The target is 7,8-dihydroneopterin aldolase from Bacteroidota.

Target sequence: MKGVVKIKNMRVYAFHGCLKEESKIGGDYLVNLRAYCNLAAAAETDSLEETANYTQLAKIITKEMATKSKLLESVAKRIINSCLKDVKVVERVVVEISKINPPINADVEAVMVLLEGRRS

Starting binder sequence: GLSKKELEKKKKNELYSIMMRQRKLNVKRNLKRKDVDDGEFAVKHFYPLLDYAQADPDATPAVKKEVDETRKLLKKVEPELKKLKKEQQ

Backbone model:
């Protein structure tokens, strides 16, 4: 049984970006994550150890978002790699990081990156 | 032309205005959409920008005036969000 564990619209205040004031002041981010995994054992046993523990996934996001990066792609890559390394049932991760109110002179609500990684 | 220091000051003040404008637009969108949680998050994290710009000796009088006006705006928005929160409970 294949399944998806999802974290939807996780609000994070973080200090990413290339601009000095951006990295000093901070900004609002939304993180969306989908972890694709085999959930058959968890469904049969009702065991947290047999599923993609979404508390663990959220902790990974929090940790990686707390490490400053110039590029959101770098943060997204770290989140994907940590999920695949630390959450054994996870086979594929899709993460979307949105910078809300980006400091650009255009009428946009957000700019975002979306990255995918797989277990080899 | 402008010296390196004068260019950095000009760019910094332009950035403050862009950041305040974008965050004001977001607060207004959240109120219109009645997105209370997003609105509260946006308001809470607007203050670090205002505090940073207000404390910056390179901030122009125009930027500092905009900071003051933005603080007044947020003081009006906060009770509106609180009222919406109660209505949705």
């Amino acid at each position: 049984m294949k399944g998806v564990v999802k974290i939807k619209n996780m609000r994070v205040y973080a200090f990413h970006g290339c601009l000095k004031e951006e990295s000093k002041i901070g900004g609002d981010y939304l993180v969306n994550l989908r972890a694709y995994c085999n959930l058959a054992a968890a469904a049969e046993t009702d065991s947290l150890e047999e599923t993609a523990n979404y508390t663990q996934l959220a902790k990974i996001i929090t940790k990686e978002m707390a490490t400053k990066s110039k590029l959101l792609e770098s943060v997204a890559k770290r989140i994907i790699n940590s999920c695949l390394k630390d959450v054994k049932v996870v086979e594929r991760v899709v993460v979307e990081i949105s910078k809300i109110n980006p400091p650009i002179n255009a009428d946009v609500e957000a700019v975002m990156v979306l990255l995918e990684g797989r277990r080899s | 032309g402008l010296s390196k220091k004068e260019l950095e000051k000009k760019k910094k003040n332009e950035l403050y205005s862009i950041m305040m404008r974008q965050r004001k637009l977001n607060v207004k969108r959240n109120l219109k959409r009645k997105d209370v949680d997003d609105g509260e998050f946006a308001v809470k994290h607007f203050y670090p920008l205002l505090d940073y710009a207000q404390a910056d000796p390179d901030a122009t009088p125009a930027v500092k005036k905009e900071v003051d006006e933005t603080r007044k705006l947020l003081k009006k928005v906060e009770p509106e969000l609180k009222k919406l929160k109660k209505e949705q409970q």

All structures and binding effects described here are predicted by computation, and none is measured.

## Step 1: Positions 19 and 49

The binder substitutions p.Met19Glu/p.Leu49Tyr greatly reduce predicted binding, and the starting design remains the parent. Met19 in binder helix 1 and Leu49 in helix 2 both rest against target Ile25, whereas the variant cannot be placed reliably on the target. A charge and a larger, more polar ring may suit this hydrophobic contact poorly, although their effects cannot be separated.

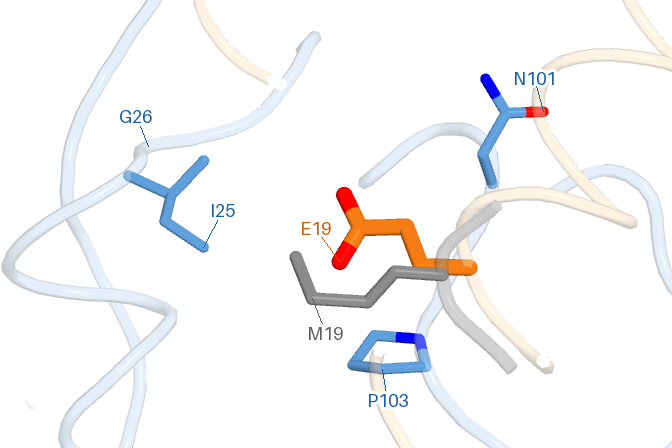
Binder p.Met19Glu with target Ile25, Gly26, Asn101 and Pro103, showing the old side chain in gray, the new one in orange and target residues in blue. In every panel, a dashed line is a polar contact in that particular model; the discussion ignores those that don't recur across predictions.

## Step 2: Position 22

With p.Gln22Ala, predicted binding is reduced, and the parent stands. Gln22 in binder helix 1 lies against target Asn101 and hydrogen-bonds to the backbone of Ile104 and Ala106 in the same target loop. Alanine keeps the Asn101 contact but has no side-chain amide, so the missing hydrogen bonds are the likely cause.

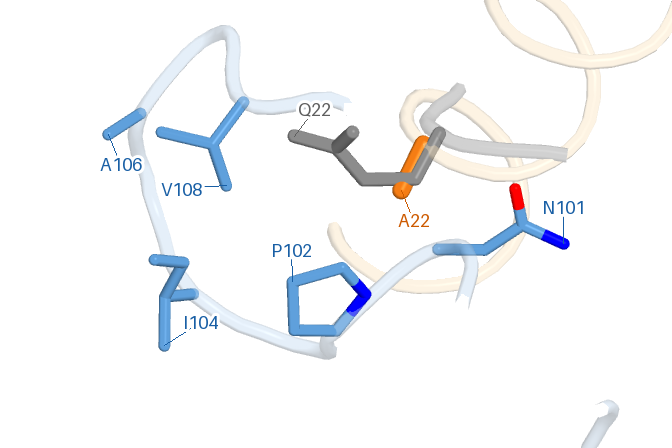
Binder p.Gln22Ala beside target Asn101, Pro102, Ile104, Ala106 and Val108.

## Step 3: Positions 18, 45 and 52

The combination p.Ile18Leu/p.His45Leu/p.Tyr52Phe makes the modelled interface deteriorate sharply and is discarded. In helix 1, binder Leu18 keeps target Pro103 but trades Ile104 for Asn105. In helix 2, Leu45 adds target Asp28 to its Tyr13 contact, and Phe52 adds target Glu21 to Lys24 and Ile25.

Binder Lys12 gains a salt bridge to Glu21, but Arg23 loses its packing with target Asn101, and Phe41 with target Val12 and Tyr13. These losses may outweigh the gains, though no single substitution can be blamed.

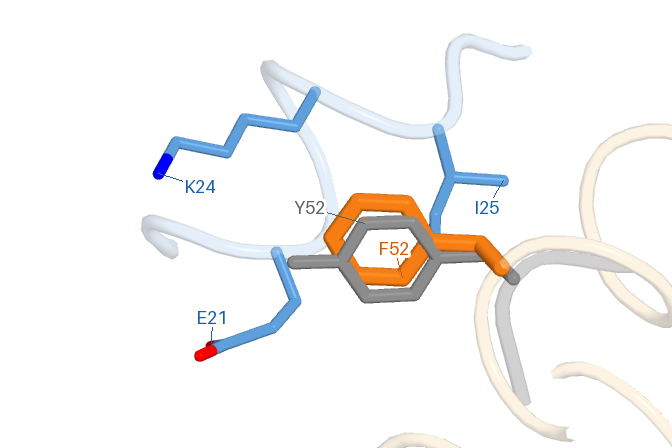
Binder p.Tyr52Phe with target Glu21, Lys24 and Ile25.

## Step 4: Position 45

On its own, p.His45Val reduces predicted binding and is not kept. Valine still meets target Tyr13, but three other binder contacts lapse: Arg23 packing with target Asn101, Phe41 with target Val12, and the Arg29 salt bridge to target Glu109. A short, nonpolar branch is plausibly a poor replacement for a flat, polar ring near target Tyr13 and Asp28.

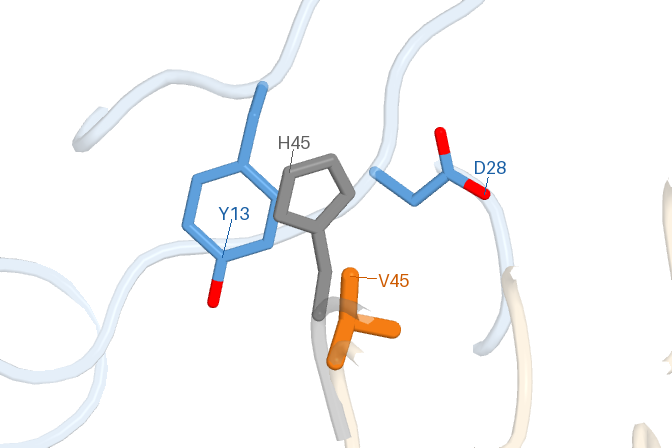
Binder p.His45Val next to target Tyr13 and Asp28.

## Step 5: Position 41

After p.Phe41Lys, predicted binding is improved, and the variant becomes the parent. Phe41 in binder helix 2 spans the target strand residues Arg11, Val12, Tyr13 and Asp28, while lysine contacts only Arg11. However, binder His45 now packs against Asp28 and hydrogen-bonds to it, and binder Tyr16 reaches target Glu21. The benefit may come from these indirect gains, or from placing a positive charge near Asp28.

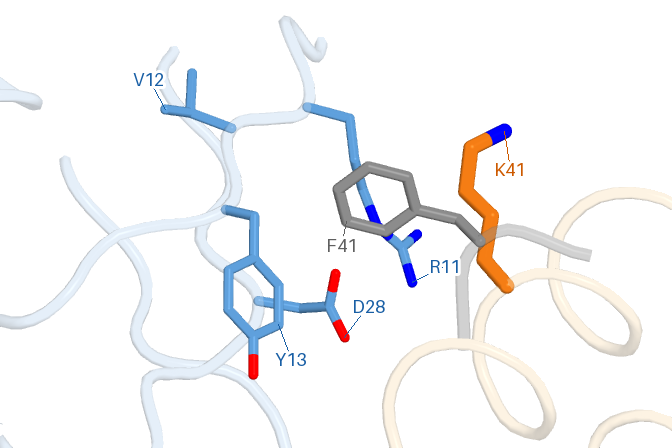
Binder p.Phe41Lys with target Arg11, Val12, Tyr13 and Asp28.

## Step 6: Positions 19 and 49

Under p.Met19Leu/p.Leu49Phe, the modelled interface deteriorates severely, so the parent is retained. Binder Phe49 still contacts target Ile25, but Leu19 leaves Ile25 for target Pro103. Both replacements are hydrophobic, which suggests that this site depends on shape as well as nonpolar character. The reach of flexible methionine, the modest size of Leu49, or both may matter.

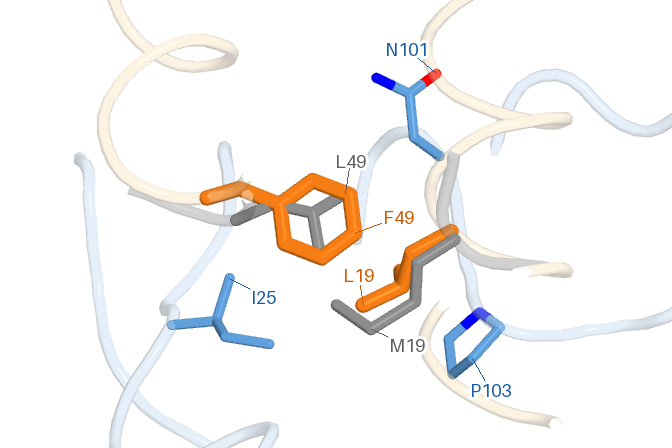
Binder p.Met19Leu/p.Leu49Phe around target Ile25, Asn101 and Pro103.

## Step 7: Positions 18, 23 and 38

With p.Ile18Trp/p.Arg23Ala/p.Asp38Tyr, predicted binding is greatly reduced, and the set is dropped. No dependable bound arrangement emerges. In the parent, Ile18 fits against target Pro103 and Ile104, Arg23 hydrogen-bonds to the backbone of target Gly26 and lies along Asn101, and Asp38 forms a salt bridge with target Arg11. The variant removes both polar interactions and may also crowd the target loop with tryptophan.

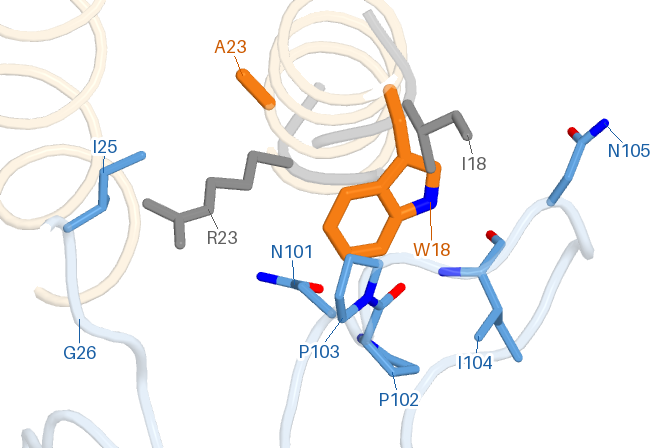
Binder p.Ile18Trp/p.Arg23Ala laid onto the parent's pose, with target Ile25, Gly26 and Asn101 through Asn105.

## Step 8: Positions 23, 38 and 52

Introducing p.Arg23Ser/p.Asp38Phe/p.Tyr52Leu strongly reduces predicted binding, leaving the parent in place. Binder Ser23 loses target Gly26 and Asn101 and only grazes Ile25. Phe38 covers target Arg11, Val12, Tyr13 and Asp28 but cannot form the salt bridge, while Leu52 gives up target Lys24 and Ile25 and scarcely reaches Glu21.

The binder also shifts, and its Lys12, Leu15 and Tyr16 lose their packing against target Glu21. The new aromatic contacts apparently do not compensate for the interactions that held it in position.

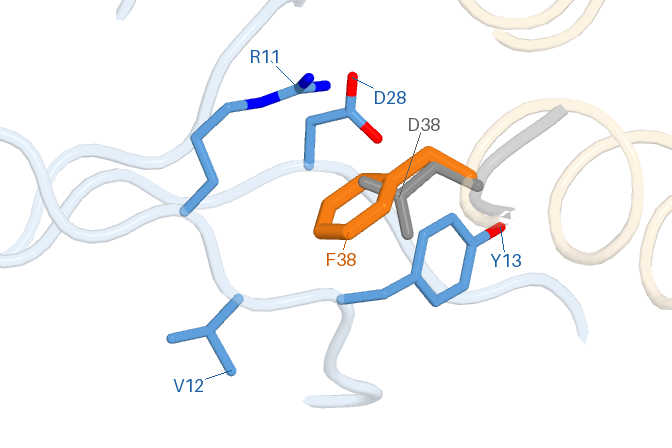
Binder p.Asp38Phe with target Arg11, Val12, Tyr13 and Asp28, the parent being laid onto the new pose.

## Step 9: Position 42

The substitution p.Ala42Ser leaves predicted binding essentially unchanged and is not adopted at this step. Neither side chain at this helix 2 position makes a persistent target contact, consistent with the added hydroxyl having little effect in this parent.

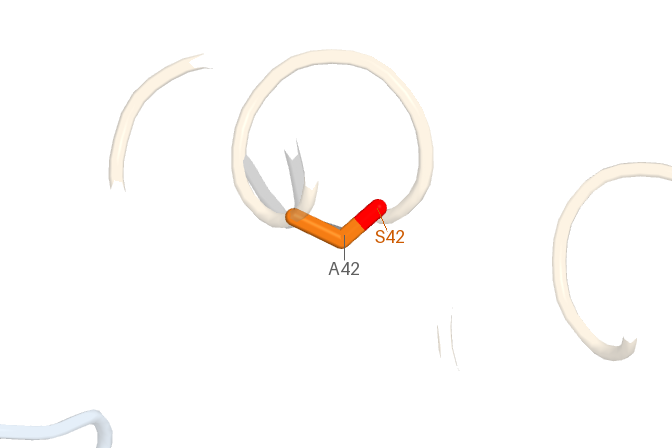
Binder p.Ala42Ser, with no target residue near enough to be drawn.

## Step 10: Positions 22, 29 and 45

With p.Gln22Val/p.Arg29Met/p.His45Trp, the modelled interface deteriorates greatly, and the variant is set aside. Its placement is too uncertain to assign contacts. The parent uses Gln22 for hydrogen bonds to the target loop backbone, Arg29 for a salt bridge to target Asp107, and His45 for a hydrogen bond to target Asp28. Largely hydrophobic replacements probably cannot sustain these interactions, in line with steps 2 and 4.

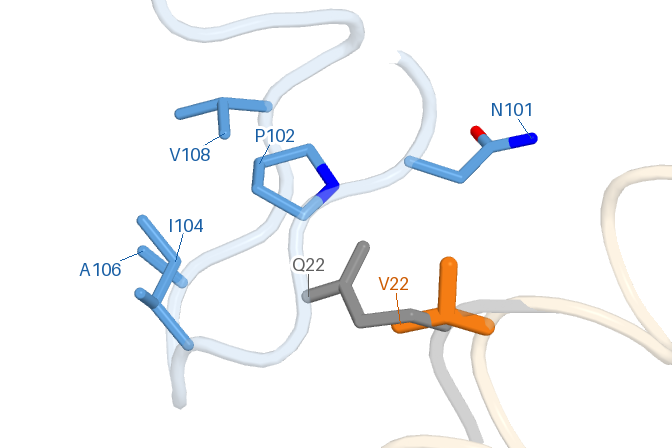
Binder p.Gln22Val beside target Asn101, Pro102, Ile104, Ala106 and Val108.

## Step 11: Positions 16 and 23

The helix 1 pair p.Tyr16Asp/p.Arg23Lys sharply reduces predicted binding and is rejected. The variant has no well-defined bound position. Binder Tyr16 rests on target Glu21 in the parent, so aspartate may introduce charge repulsion. Lysine preserves the charge of Arg23 but lacks its flat guanidinium group, and may not reproduce the contacts with target Gly26 and Asn101. Either change could be responsible.

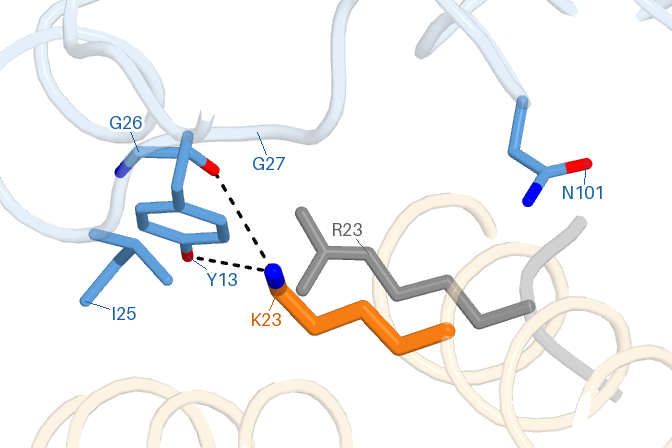
Binder p.Arg23Lys with target Tyr13, Ile25, Gly26, Gly27 and Asn101.

## Step 12: Positions 16, 41 and 42

With p.Tyr16Phe/p.Lys41Phe/p.Ala42Ser, the modelled interface improves, and all three substitutions pass into the new parent. Binder Phe41 again covers target Arg11, Val12, Tyr13 and Asp28. Phe16 only brushes target Glu21 and Ile25, where tyrosine packed against Glu21, and Ser42 lightly touches Asp28. Binder Arg29 loses its salt bridge to target Asp107, while His45 and Tyr52 lose packing with target Asp28 and Glu21, respectively.

These contacts do not readily explain the gain. Because step 5 is reversed, the design now differs from the start only by Phe16 and Ser42, and the preference at position 41 may depend on those residues.

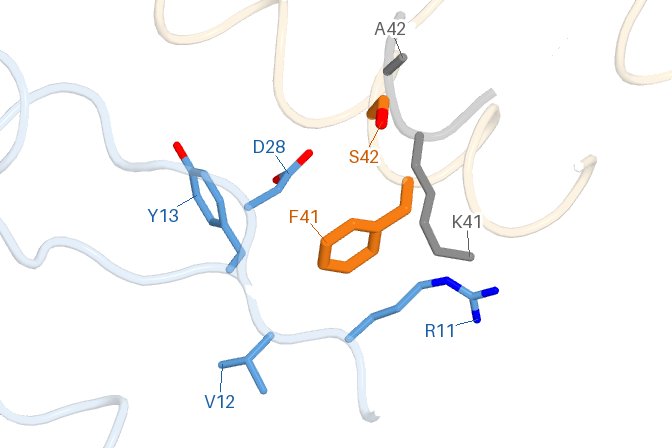
Binder p.Lys41Phe/p.Ala42Ser with target Arg11, Val12, Tyr13 and Asp28.

## Step 13: Positions 15 and 25

The helix 1 pair p.Leu15Thr/p.Leu25Arg improves predicted binding and is carried forward. Binder Leu25 hardly reaches target Asp107, whereas arginine packs against it and forms a salt bridge. The smaller Thr15 keeps target Glu21 but releases Leu19, and binder Gln22 gains a hydrogen bond to the backbone of target Pro102. Giving Asp107 a positive partner again is a plausible explanation, although neither substitution is tested alone.

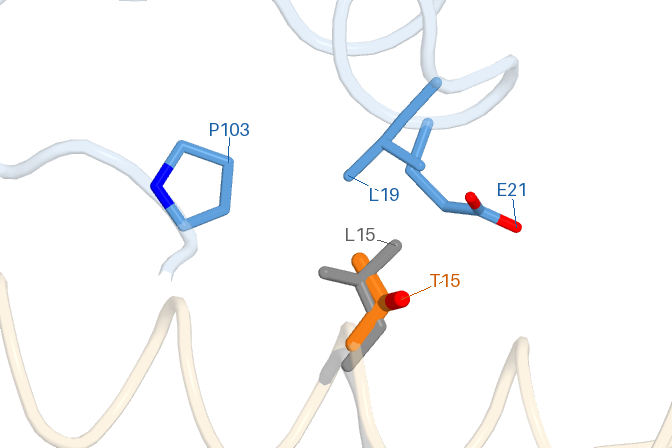
Binder p.Leu15Thr near target Leu19, Glu21 and Pro103.

## Step 14: Position 85

After p.Lys85Arg, predicted binding is effectively unchanged, and the parent stays. This helix 3 substitution conserves charge, and neither residue steadily engages the target. Binder Phe41 loses packing with target Val12, Tyr13 and Asp28 at no evident cost, suggesting, as in step 5, that those contacts are dispensable.

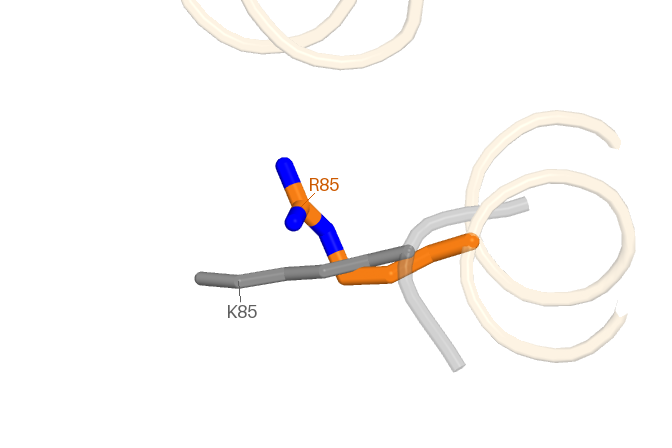
Binder p.Lys85Arg, with no target residue within drawing distance.

## Step 15: Positions 17, 48 and 78

Together, p.Ser17Ala/p.Pro48Ile/p.Glu78Lys leave predicted binding about the same and are not retained. Binder positions 17, in helix 1, and 78, in helix 3, lack stable target contacts before and after. In helix 2, Pro48 skims target Tyr13 and Ile25, while isoleucine settles against Tyr13 without a net benefit to the variant.

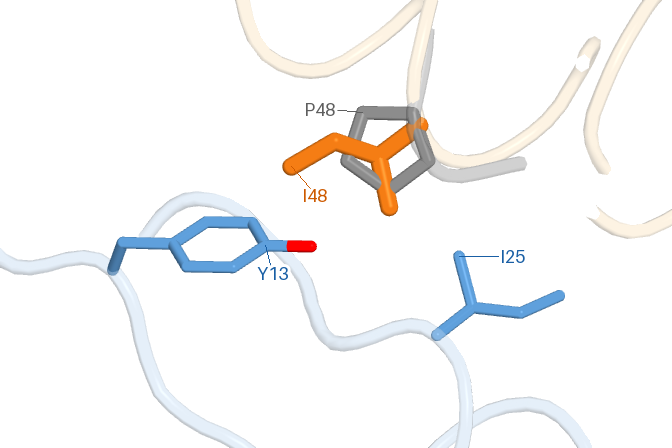
Binder p.Pro48Ile with target Tyr13 and Ile25.

## Step 16: Positions 48 and 60

With p.Pro48Ile/p.Thr60Ser, predicted binding is again practically unchanged, and the parent is kept. Binder Ile48 contacts target Tyr13 as before, and loop position 60 has no lasting target contact with either side chain. The similar result in two combinations suggests that extra packing at position 48 adds little.

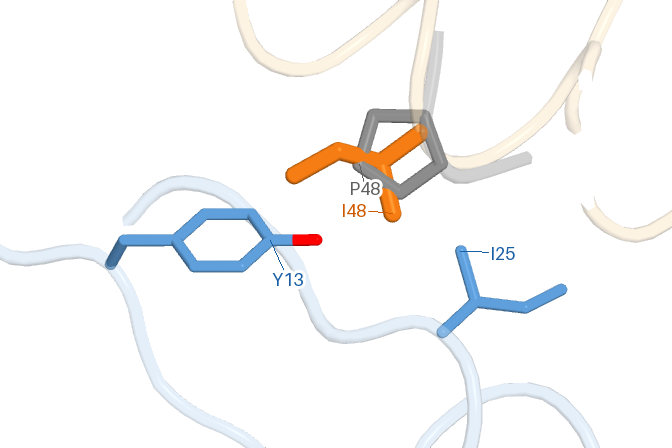
Binder p.Pro48Ile alongside target Tyr13 and Ile25.

## Step 17: Position 20

The substitution p.Met20Ile makes no appreciable difference to predicted binding and is not taken up. Although it adjoins Met19 in binder helix 1, position 20 makes no consistent target contact with either residue, which probably explains its tolerance.

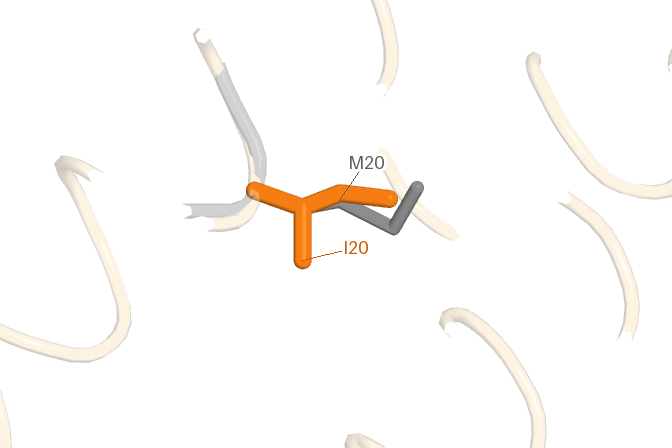
Binder p.Met20Ile, with no target residue close enough to show.

## Final design and predicted preferences

The best design overall comes from step 13 and carries p.Leu15Thr/p.Tyr16Phe/p.Leu25Arg/p.Ala42Ser. Its predicted binding is greatly improved over the start, and its interface is modelled with confidence.

Final binder sequence: GLSKKELEKKKKNETFSIMMRQRKRNVKRNLKRKDVDDGEFSVKHFYPLLDYAQADPDATPAVKKEVDETRKLLKKVEPELKKLKKEQQ

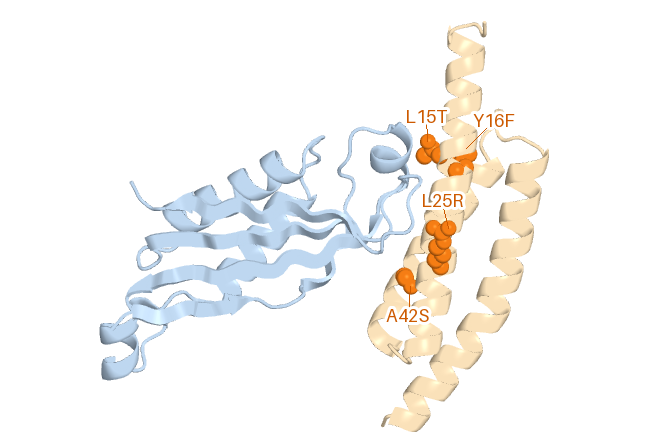
The final complex, with the target in pale blue, the binder in pale orange and side chains that differ from the start as orange spheres.

Along the target loop from Asn101 to Glu109, the predictions favor hydrogen-bonding and positively charged side chains on binder helix 1. Gln22, supported by a single substitution, bonds to the backbone of target Pro102, Ile104 and Ala106. Binder Arg25 pairs with target Asp107, Arg29 and Arg33 with target Glu109, and Arg21 with target Asn105, while Arg23 bonds to the backbone of nearby target Gly26.

The favored nonpolar contacts place binder Met19, Leu49 and Tyr52 around target Ile25, and binder Ile18 against target Pro103 and Ile104. Binder Thr15 and Phe16 lie against target Glu21. At the target strands, the predictions favor an acidic binder Asp38 opposite Arg11, and the polar ring of binder His45 against Tyr13 and Asp28. Binder position 41 accommodates phenylalanine or lysine, and the changes tried at 17, 20, 48, 60, 78 and 85 matter little.

The predictions argue against replacing Gln22 or His45 with small nonpolar residues. Combined substitutions, whose individual effects remain unresolved, also argue against reshaping the Met19 and Leu49 pair, altering Ile18 or Tyr52, giving up Arg23 or Asp38, and placing an acid beside target Glu21.